User: A tyrosine sits on a loop of my target, a flavin reductase like domain-containing protein, and I want to understand what a 64-residue minibinder needs at the surface around it.

The target sequence is MKRPWNIVNPAVYSLISYDENDILNMNICSYVSAVSLKPKLYLIAIDYSTKTYKNLKQNSVVVLQLLSKSHLKIIRKLGKLSGYSYNKEKYLKSKGILNDWEKHLVLKNVCALLELKKMSEINIDGDHAIFTFSVSKFKTLSEDSVLTFKDLIDNKIIL

The starting binder is SDNAEIDRLMAEANALRFSPDLERRRQGVERLEQIRAVVARIGDESMLHGVEPILRQARESLRQ

Predicted starting complex, target first:
């Protein structure tokens, strides 16, 4: 029998973050929750070992992308690349799969976009730091074809 | 710089600590210990806090 956290089917997000020179990084993230209605706030847990964590220490603006099923193949590649050793911006530009949105480079065909501003970091005795964010801008592009954890498992992208 | 050294060490640690090879996992632990030392010296309390559970996980993997 699967463990409790492996029987849920959450939506799959990607988090865009920026280093001190505004070079973008893009990581898959699943520990995402809306945690307030008024004001609208998000909580995202970020693995301390990722470039995303380092970027959030240096730049408080991120873009949360609700992914569609069309991103399945690019997610496999992004999951194998380390932002510490690889310029994901250059890779993504070379694939011709980026759009401009509110002065950010974002993936084409996402279901939704949110510009988030970091408010706080909460350290816990675990491998992820908890960050809270306010929502500064958002856009819904499609309500259908949201990428899910089951899609990743069925395609052997996650173990 | 210290930031560049942390970035390099973390890239190496992440490449090593999940290896099926025990010696590579030991090398991963060594990289994490070096990161902890640099982070402690520069006083980055959040990163110091964050490296501890990662190091604990990597050390536990040496007993499996």
């Amino acid at each position: 029998m699967k463990r409790p956290w492996n029987i849920v089917n959450p939506a799959v997000y990607s988090l865009i973050s920026y280093d001190e020179n505004d070079i973008l990084n893009m990581n898959i993230c699943s520990y995402v929750s809306a945690v307030s209605l008024k004001p609208k706030l998000y909580l995202i847990a970020i693995d301390y070992s990722t470039k995303t964590y380092k970027n959030l220490k240096q730049n408080s603006v991120v873009v949360l992308q609700l992914l569609s099923k069309s991103h399945l193949k690019i997610i496999r590649k992004l999951g194998k690349l380390s932002g510490y050793s690889y310029n994901k911006e250059k890779y993504l530009k070379s694939k011709g799969i980026l759009n401009d949105w509110e002065k950010h480079l974002v993936l084409k065909n996402v279901c939704a976009l949110l510009e988030l501003k970091k408010m706080s970091e909460i350290n816990i005795d675990g491998d992820h730091a908890i960050f809270t964010f306010s929502v500064s801008k958002f856009k819904t592009l499609s309500e259908d074809s949201v990428l899910t954890f089951k899609d990743l498992i069925d395609n052997k992208i996650i173990l | 710089s210290d930031n560049a050294e942390i970035d390099r060490l973390m890239a190496e640690a992440n490449a090593l600590r999940f290896s099926p090879d025990l010696e590579r996992r030991r090398q991963g632990v060594e990289r994490l210990e070096q990161i902890r030392a640099v982070v402690a010296r520069i006083g980055d309390e959040s990163m110091l806090h964050g490296v501890e559970p990662i190091l604990r996980q990597a050390r536990e993997s040496l007993r499996q």

Expert: The structures here are computed, and every verdict on binding is derived from them rather than measured. The starting binder has no reliable placement on the target, so its contacts are unknown.

User: Should M10R, in the binder's first helix, be considered a downgrade from the start?

Expert: Yes, a predicted downgrade. Neither Met10 nor Arg10 can be placed with confidence, so contacts offer no explanation. The start remains the current lead.

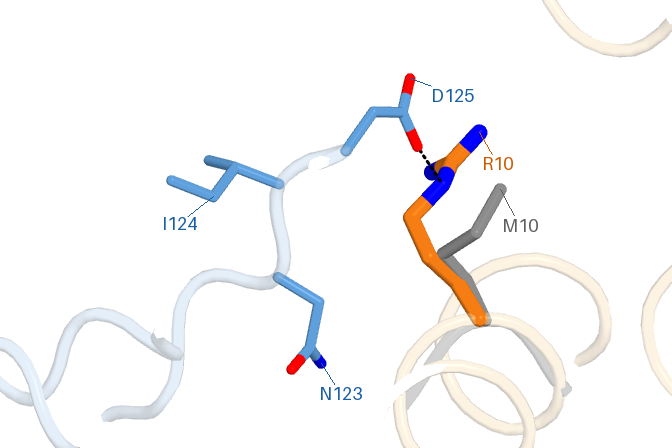
M10R near target Asn123, Ile124 and Asp125, with the old binder laid onto the new pose, the old side chain gray, the new one orange and target residues blue. Dashes in these pictures mark polar contacts in a single prediction; the text counts only contacts that most of the models share.

User: Does D7L+S46E, in the first and third helices, strengthen, weaken or preserve binding?

Expert: It weakens binding, by this prediction. The placement is still uncertain, and the effects of the two substitutions cannot be separated.

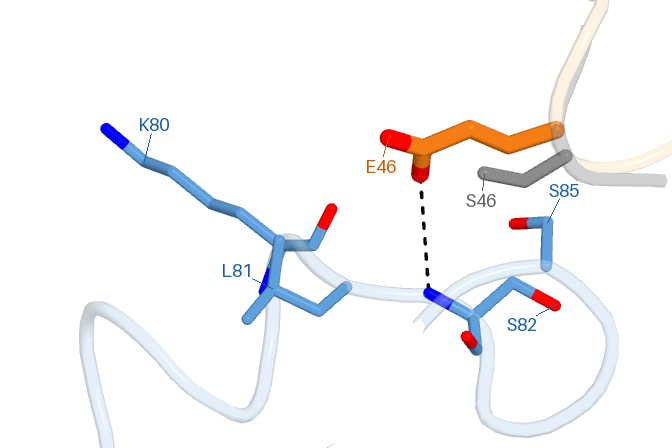
S46E near target Lys80, Leu81, Ser82 and Ser85, with the old binder laid onto the new pose.

User: Would R56S, in the third helix, help or hurt the interaction?

Expert: It is predicted to hurt. A long, positive side chain becomes a short, neutral one, but there are no dependable contacts to interpret.

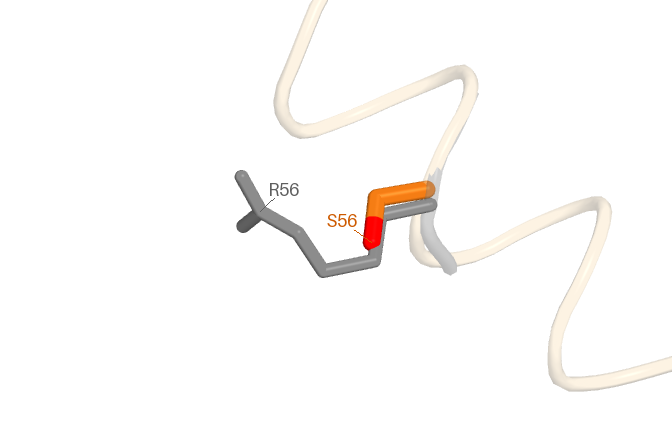
R56S, with the old binder laid onto the new pose and no target residue close enough to draw.

User: Is N14A, in the first helix, a stronger binder than the current lead, or a weaker one?

Expert: Neither; it is expected to bind about equally. The pose stays unresolved with the amide removed, and the start keeps its place.

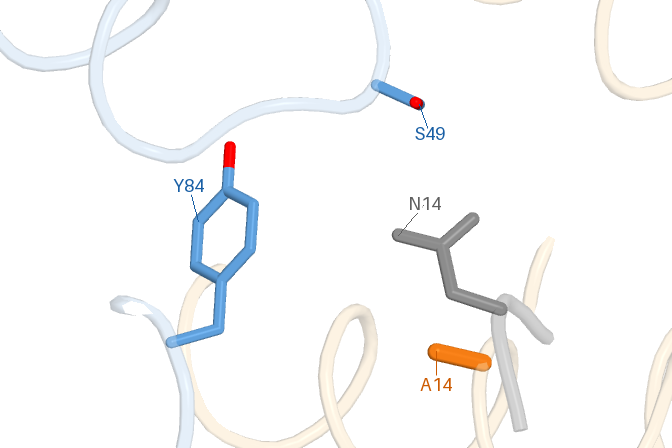
N14A with target Ser49 and Tyr84.

User: M47Y changes a third-helix methionine whose partners are unknown. Is it a downgrade?

Expert: No, a predicted upgrade, and it becomes the current lead. The binder now takes a defined position, with its Tyr47 against Tyr53 and Lys54 on a target helix. A broad, rigid ring probably suits that aromatic neighbor and the lysine's hydrocarbon stem better than flexible methionine does.

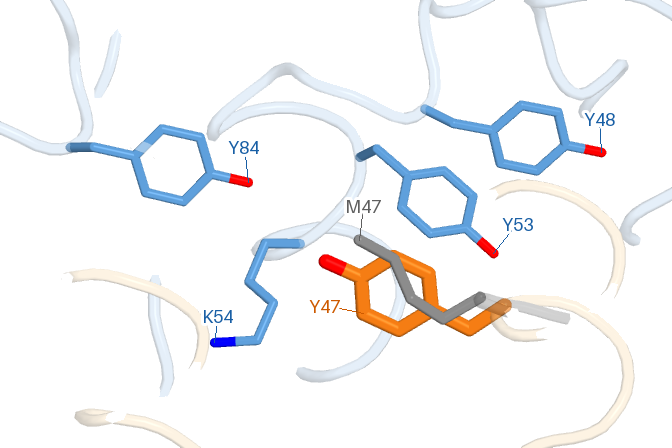
M47Y with target Tyr48, Tyr53, Lys54 and Tyr84.

User: What is your estimate for N3S+Y47M?

Expert: Binder Asn3, in the first helix, rests against target Lys54, shares a backbone hydrogen bond with it, and hydrogen bonds to target Gln58. Binder Tyr47 lies on target Tyr53 and Lys54. Replacing both weakens predicted binding, and the defined pose disappears. Losing the ring is a plausible cause, though this design changes two things at once.

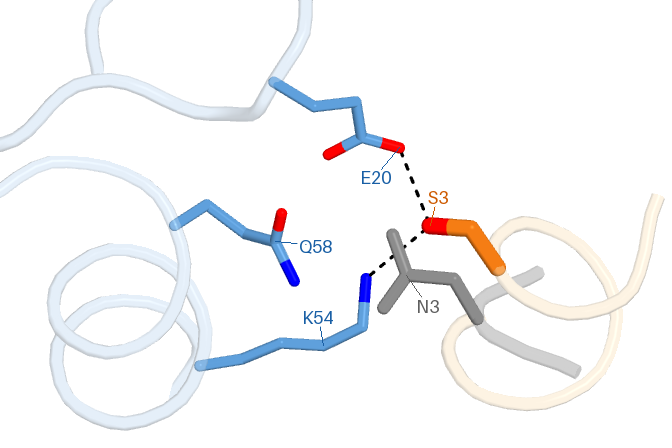
N3S with target Glu20, Lys54 and Gln58.

User: Binder Arg56 forms a salt bridge with target Asp125. Would R56M help or hurt?

Expert: It hurts badly in the prediction, leaving no trustworthy pose. Methionine keeps much of the length but none of the charge. Since serine also fares worse here, the positive charge facing this acidic loop is probably what matters.

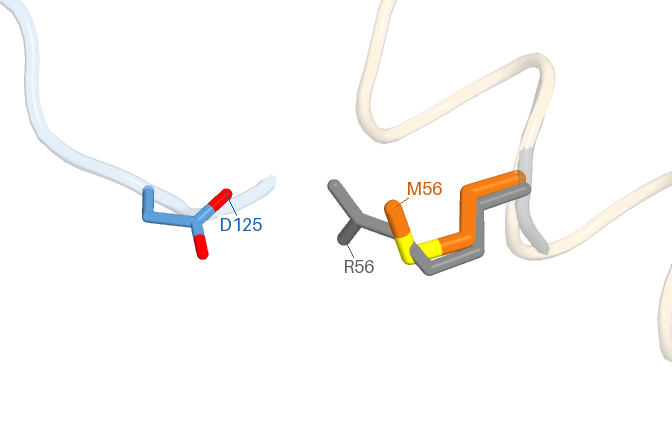
R56M with target Asp125, the variant laid onto the earlier design's pose.

User: N3S+I54L replaces binder Asn3, which contacts target Lys54 and Gln58, and third-helix Ile54, which touches target Asp127. Stronger or weaker?

Expert: Stronger, as modelled, and both substitutions join M47Y in the current lead. Binder Ser3 hydrogen bonds to target Glu20 and Lys54, while Leu54 settles against target Tyr48 and Ser49. Tyr48, on a target loop, seems a better partner for a hydrophobic side chain than aspartate, but neither substitution can take the credit alone.

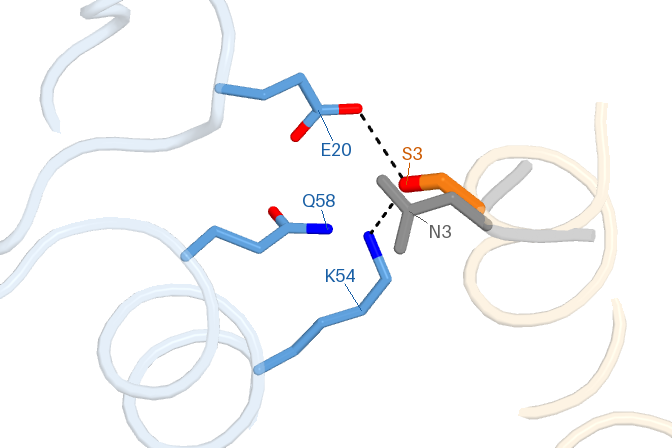
N3S with target Glu20, Lys54 and Gln58.

User: S3D replaces the serine bonded to target Glu20 and Lys54. Should it count as a downgrade?

Expert: Yes, a large predicted downgrade, with no reliable placement. Aspartate could pair with the lysine, but repulsion from the glutamate may outweigh that. Neutral serine and asparagine both avoid the conflict.

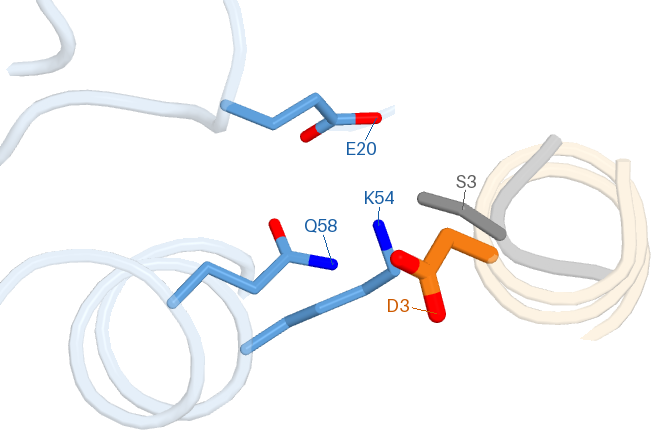
S3D with target Glu20, Lys54 and Gln58, the variant laid onto the earlier design's pose.

User: Binder Ile35, in the second helix, has no consistent contact with the target. Does I35V strengthen, weaken or preserve binding?

Expert: It strengthens predicted binding and is carried forward. Val35 has no lasting target contact either, although binder Tyr47 now reaches target Lys57. The smaller side chain might let the helices settle differently, but its own contacts do not explain the gain.

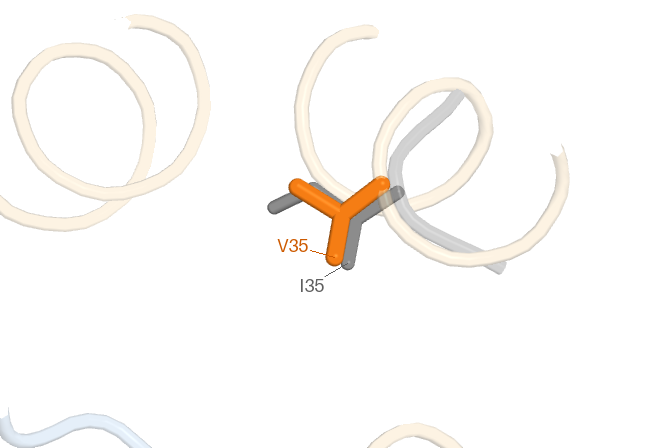
I35V, with no target residue close enough to draw.

User: Binder His49, in the third helix, leans on target Asn123 and hydrogen bonds to the backbone of target Ile124. Would H49Y help or hurt?

Expert: It is expected to hurt greatly, and the binder's position becomes uncertain. A backbone hydrogen bond demands precise geometry, and the longer tyrosine probably cannot put its polar group where histidine holds a ring nitrogen.

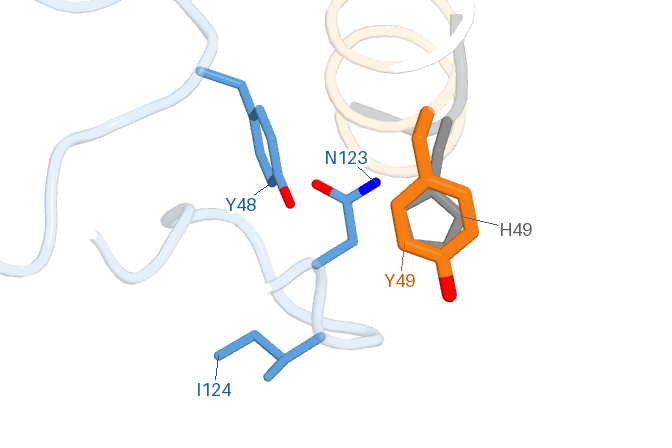
H49Y with target Tyr48, Asn123 and Ile124, the variant laid onto the earlier design's pose.

User: Next door, binder Gly50 only grazes target Tyr48. Is G50Y a stronger binder or a weaker one?

Expert: A far weaker one, by prediction, with no settled pose. Having no side chain, glycine likely lets the third helix approach the target closely, and a bulky ring would obstruct that.

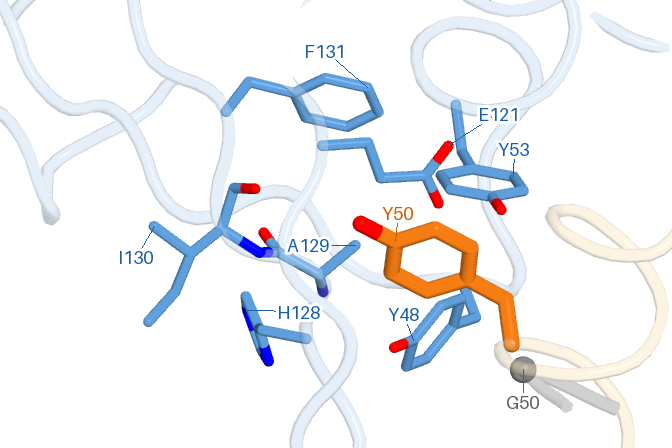
G50Y with target Tyr48, Tyr53, Glu121, His128, Ala129, Ile130 and Phe131, the variant laid onto the earlier design's pose.

User: In the current lead, binder Tyr47 lies against target Tyr53 and Lys57. Is Y47V a downgrade?

Expert: Yes, a steep one in the prediction. Val47 still touches Lys57 but misses Tyr53. Binder Asp44 also loses its salt bridge to Lys57, and binder Ser46 its hydrogen bonds to target Lys57 and Glu121. The ring appears to support this polar network in a way that neither valine nor methionine matches.

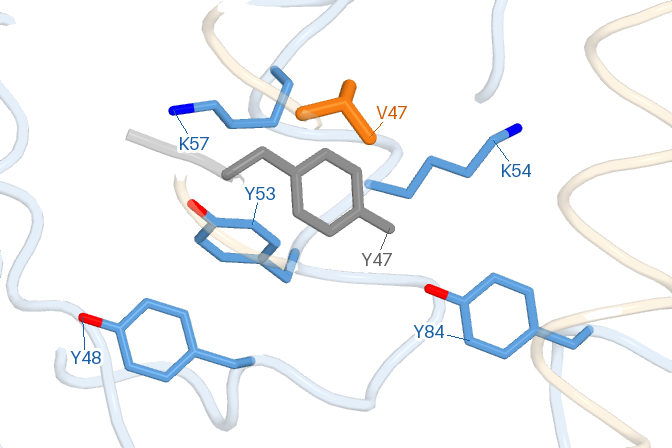
Y47V with target Tyr48, Tyr53, Lys54, Lys57 and Tyr84.

User: Binder Asn14 hydrogen bonds to the backbone of target Ser49. What does N14G do to binding?

Expert: It preserves binding, by this computed estimate, and the current lead stands. Gly14 makes no regular target contact, and binder Arg17 loses its hydrogen bond to Ser49, while binder Ala11 gains contact with target Tyr84. The changes may offset each other, or those bonds may contribute little.

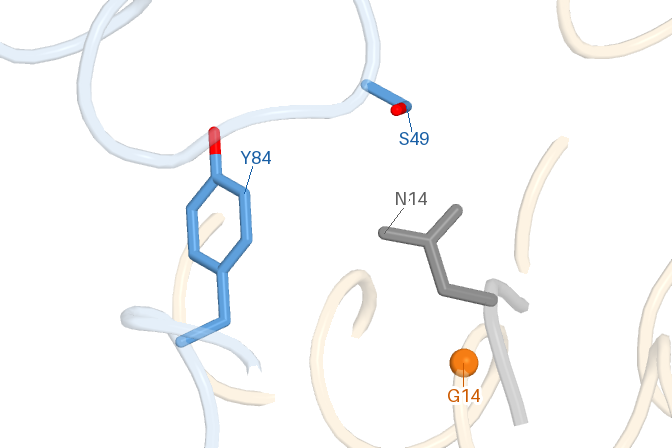
N14G with target Ser49 and Tyr84.

User: Binder Leu22, in the second helix, has no stable partner on the target. Would L22I help or hurt?

Expert: Neither, really, as modelled, so it is not kept. Ile22 also lacks a target partner, and exchanging similar hydrophobic residues outside the interface probably changes little.

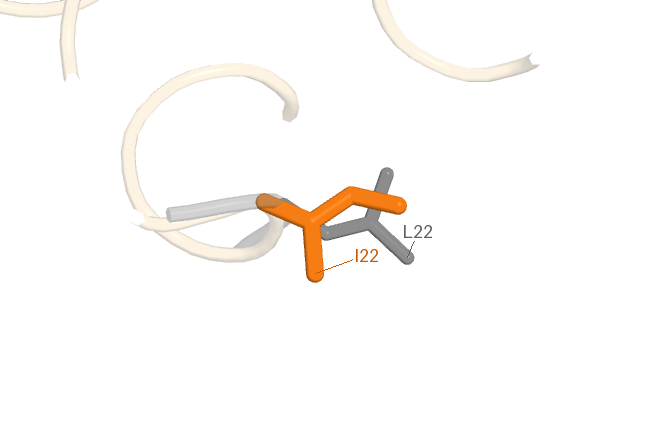
L22I, with no target residue close enough to draw.

User: Binder Pro53, in the third helix, sits against target Tyr48 and Gly126. Is P53V stronger or weaker?

Expert: Much stronger, by prediction, and it becomes the current lead. Val53 keeps only the Tyr48 contact. Binder Ser46 gains a backbone hydrogen bond with target Tyr53 and binder Tyr47 regains target Lys54, although binder Gln57 loses its hydrogen bond to target Asp127. Proline lacks the amide hydrogen that helices rely on, so valine may allow a more regular helix that seats better.

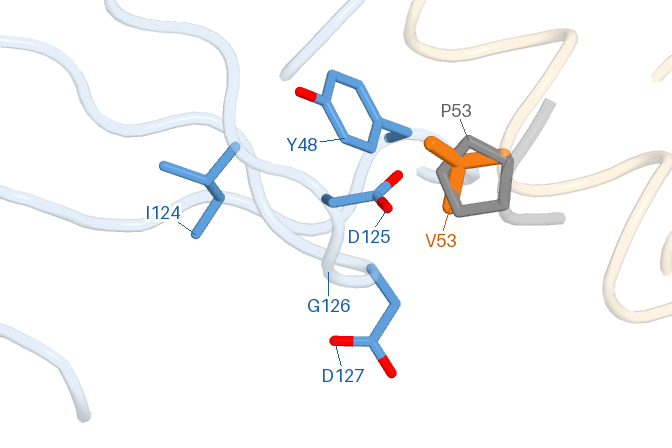
P53V with target Tyr48, Ile124, Asp125, Gly126 and Asp127.

User: Binder Ala11, in the first helix, just brushes target Tyr84 and Ser85. Is A11F a downgrade?

Expert: No, essentially a lateral move in the prediction, and it is not carried forward. Phe11 rests on target Ser82 and Ser85, small polar residues that probably offer a ring little hydrophobic surface.

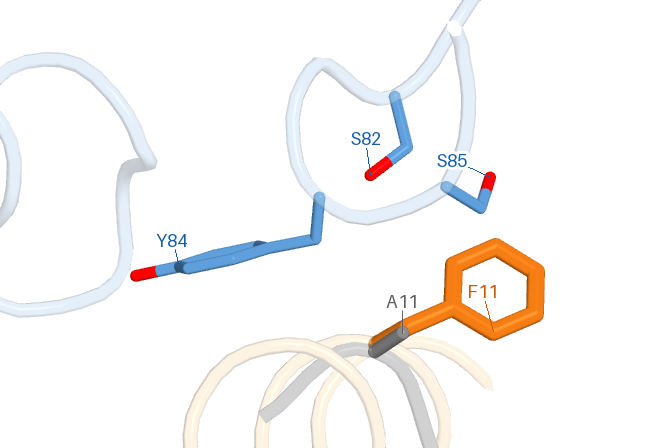
A11F with target Ser82, Tyr84 and Ser85.

User: Binder Gln57, in the third helix, now makes only glancing contact with target Asp127. Does Q57F strengthen, weaken or preserve binding?

Expert: It sharply weakens predicted binding. Phe57 finds no consistent target partner. A nonpolar ring may be ill suited beside the acidic loop, but the contacts do not account for so large a drop.

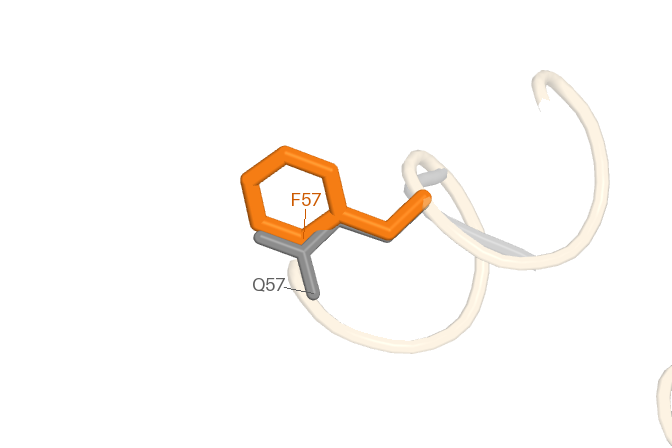
Q57F, with the old binder laid onto the new pose and no target residue close enough to draw.

User: Which design is best overall?

Expert: The one carrying N3S+I35V+M47Y+P53V+I54L, which is predicted to bind far better than the start and has a confidently modelled interface.

Its sequence is SDSAEIDRLMAEANALRFSPDLERRRQGVERLEQVRAVVARIGDESYLHGVEVLLRQARESLRQ

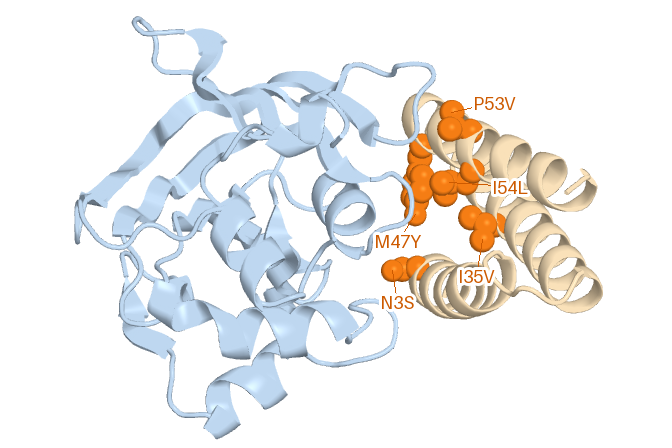
The whole final complex, with the target pale blue, the binder pale orange and side chains that differ from the start as orange spheres.

User: What does this target want from a binder?

Expert: The predictions favor a closely seated third helix. It carries an aromatic Tyr47 against target Tyr53, Lys54 and Lys57, a tiny Gly50, and aliphatic Val53 and Leu54 on target Tyr48. Polar contacts flank this patch: binder His49 bonds to the backbone of target Ile124, positive Arg56 pairs with target Asp125, and binder Asp44 and Ser46 engage target Lys57.

On the first helix, they favor a neutral hydrogen-bonding residue at position 3. The best design also retains Asp7, bridging to target Lys51 and Lys54, and Met10, against target Ser49 and Tyr84. Away from the interface, valine is preferred to isoleucine at binder position 35, while positions 11, 14 and 22 tolerate the substitutions tried.

In the binder, the predictions argue against a negative charge at 3, losing the ring at 47, tyrosine at 49 or 50, proline at 53, an uncharged residue at 56 and phenylalanine at 57.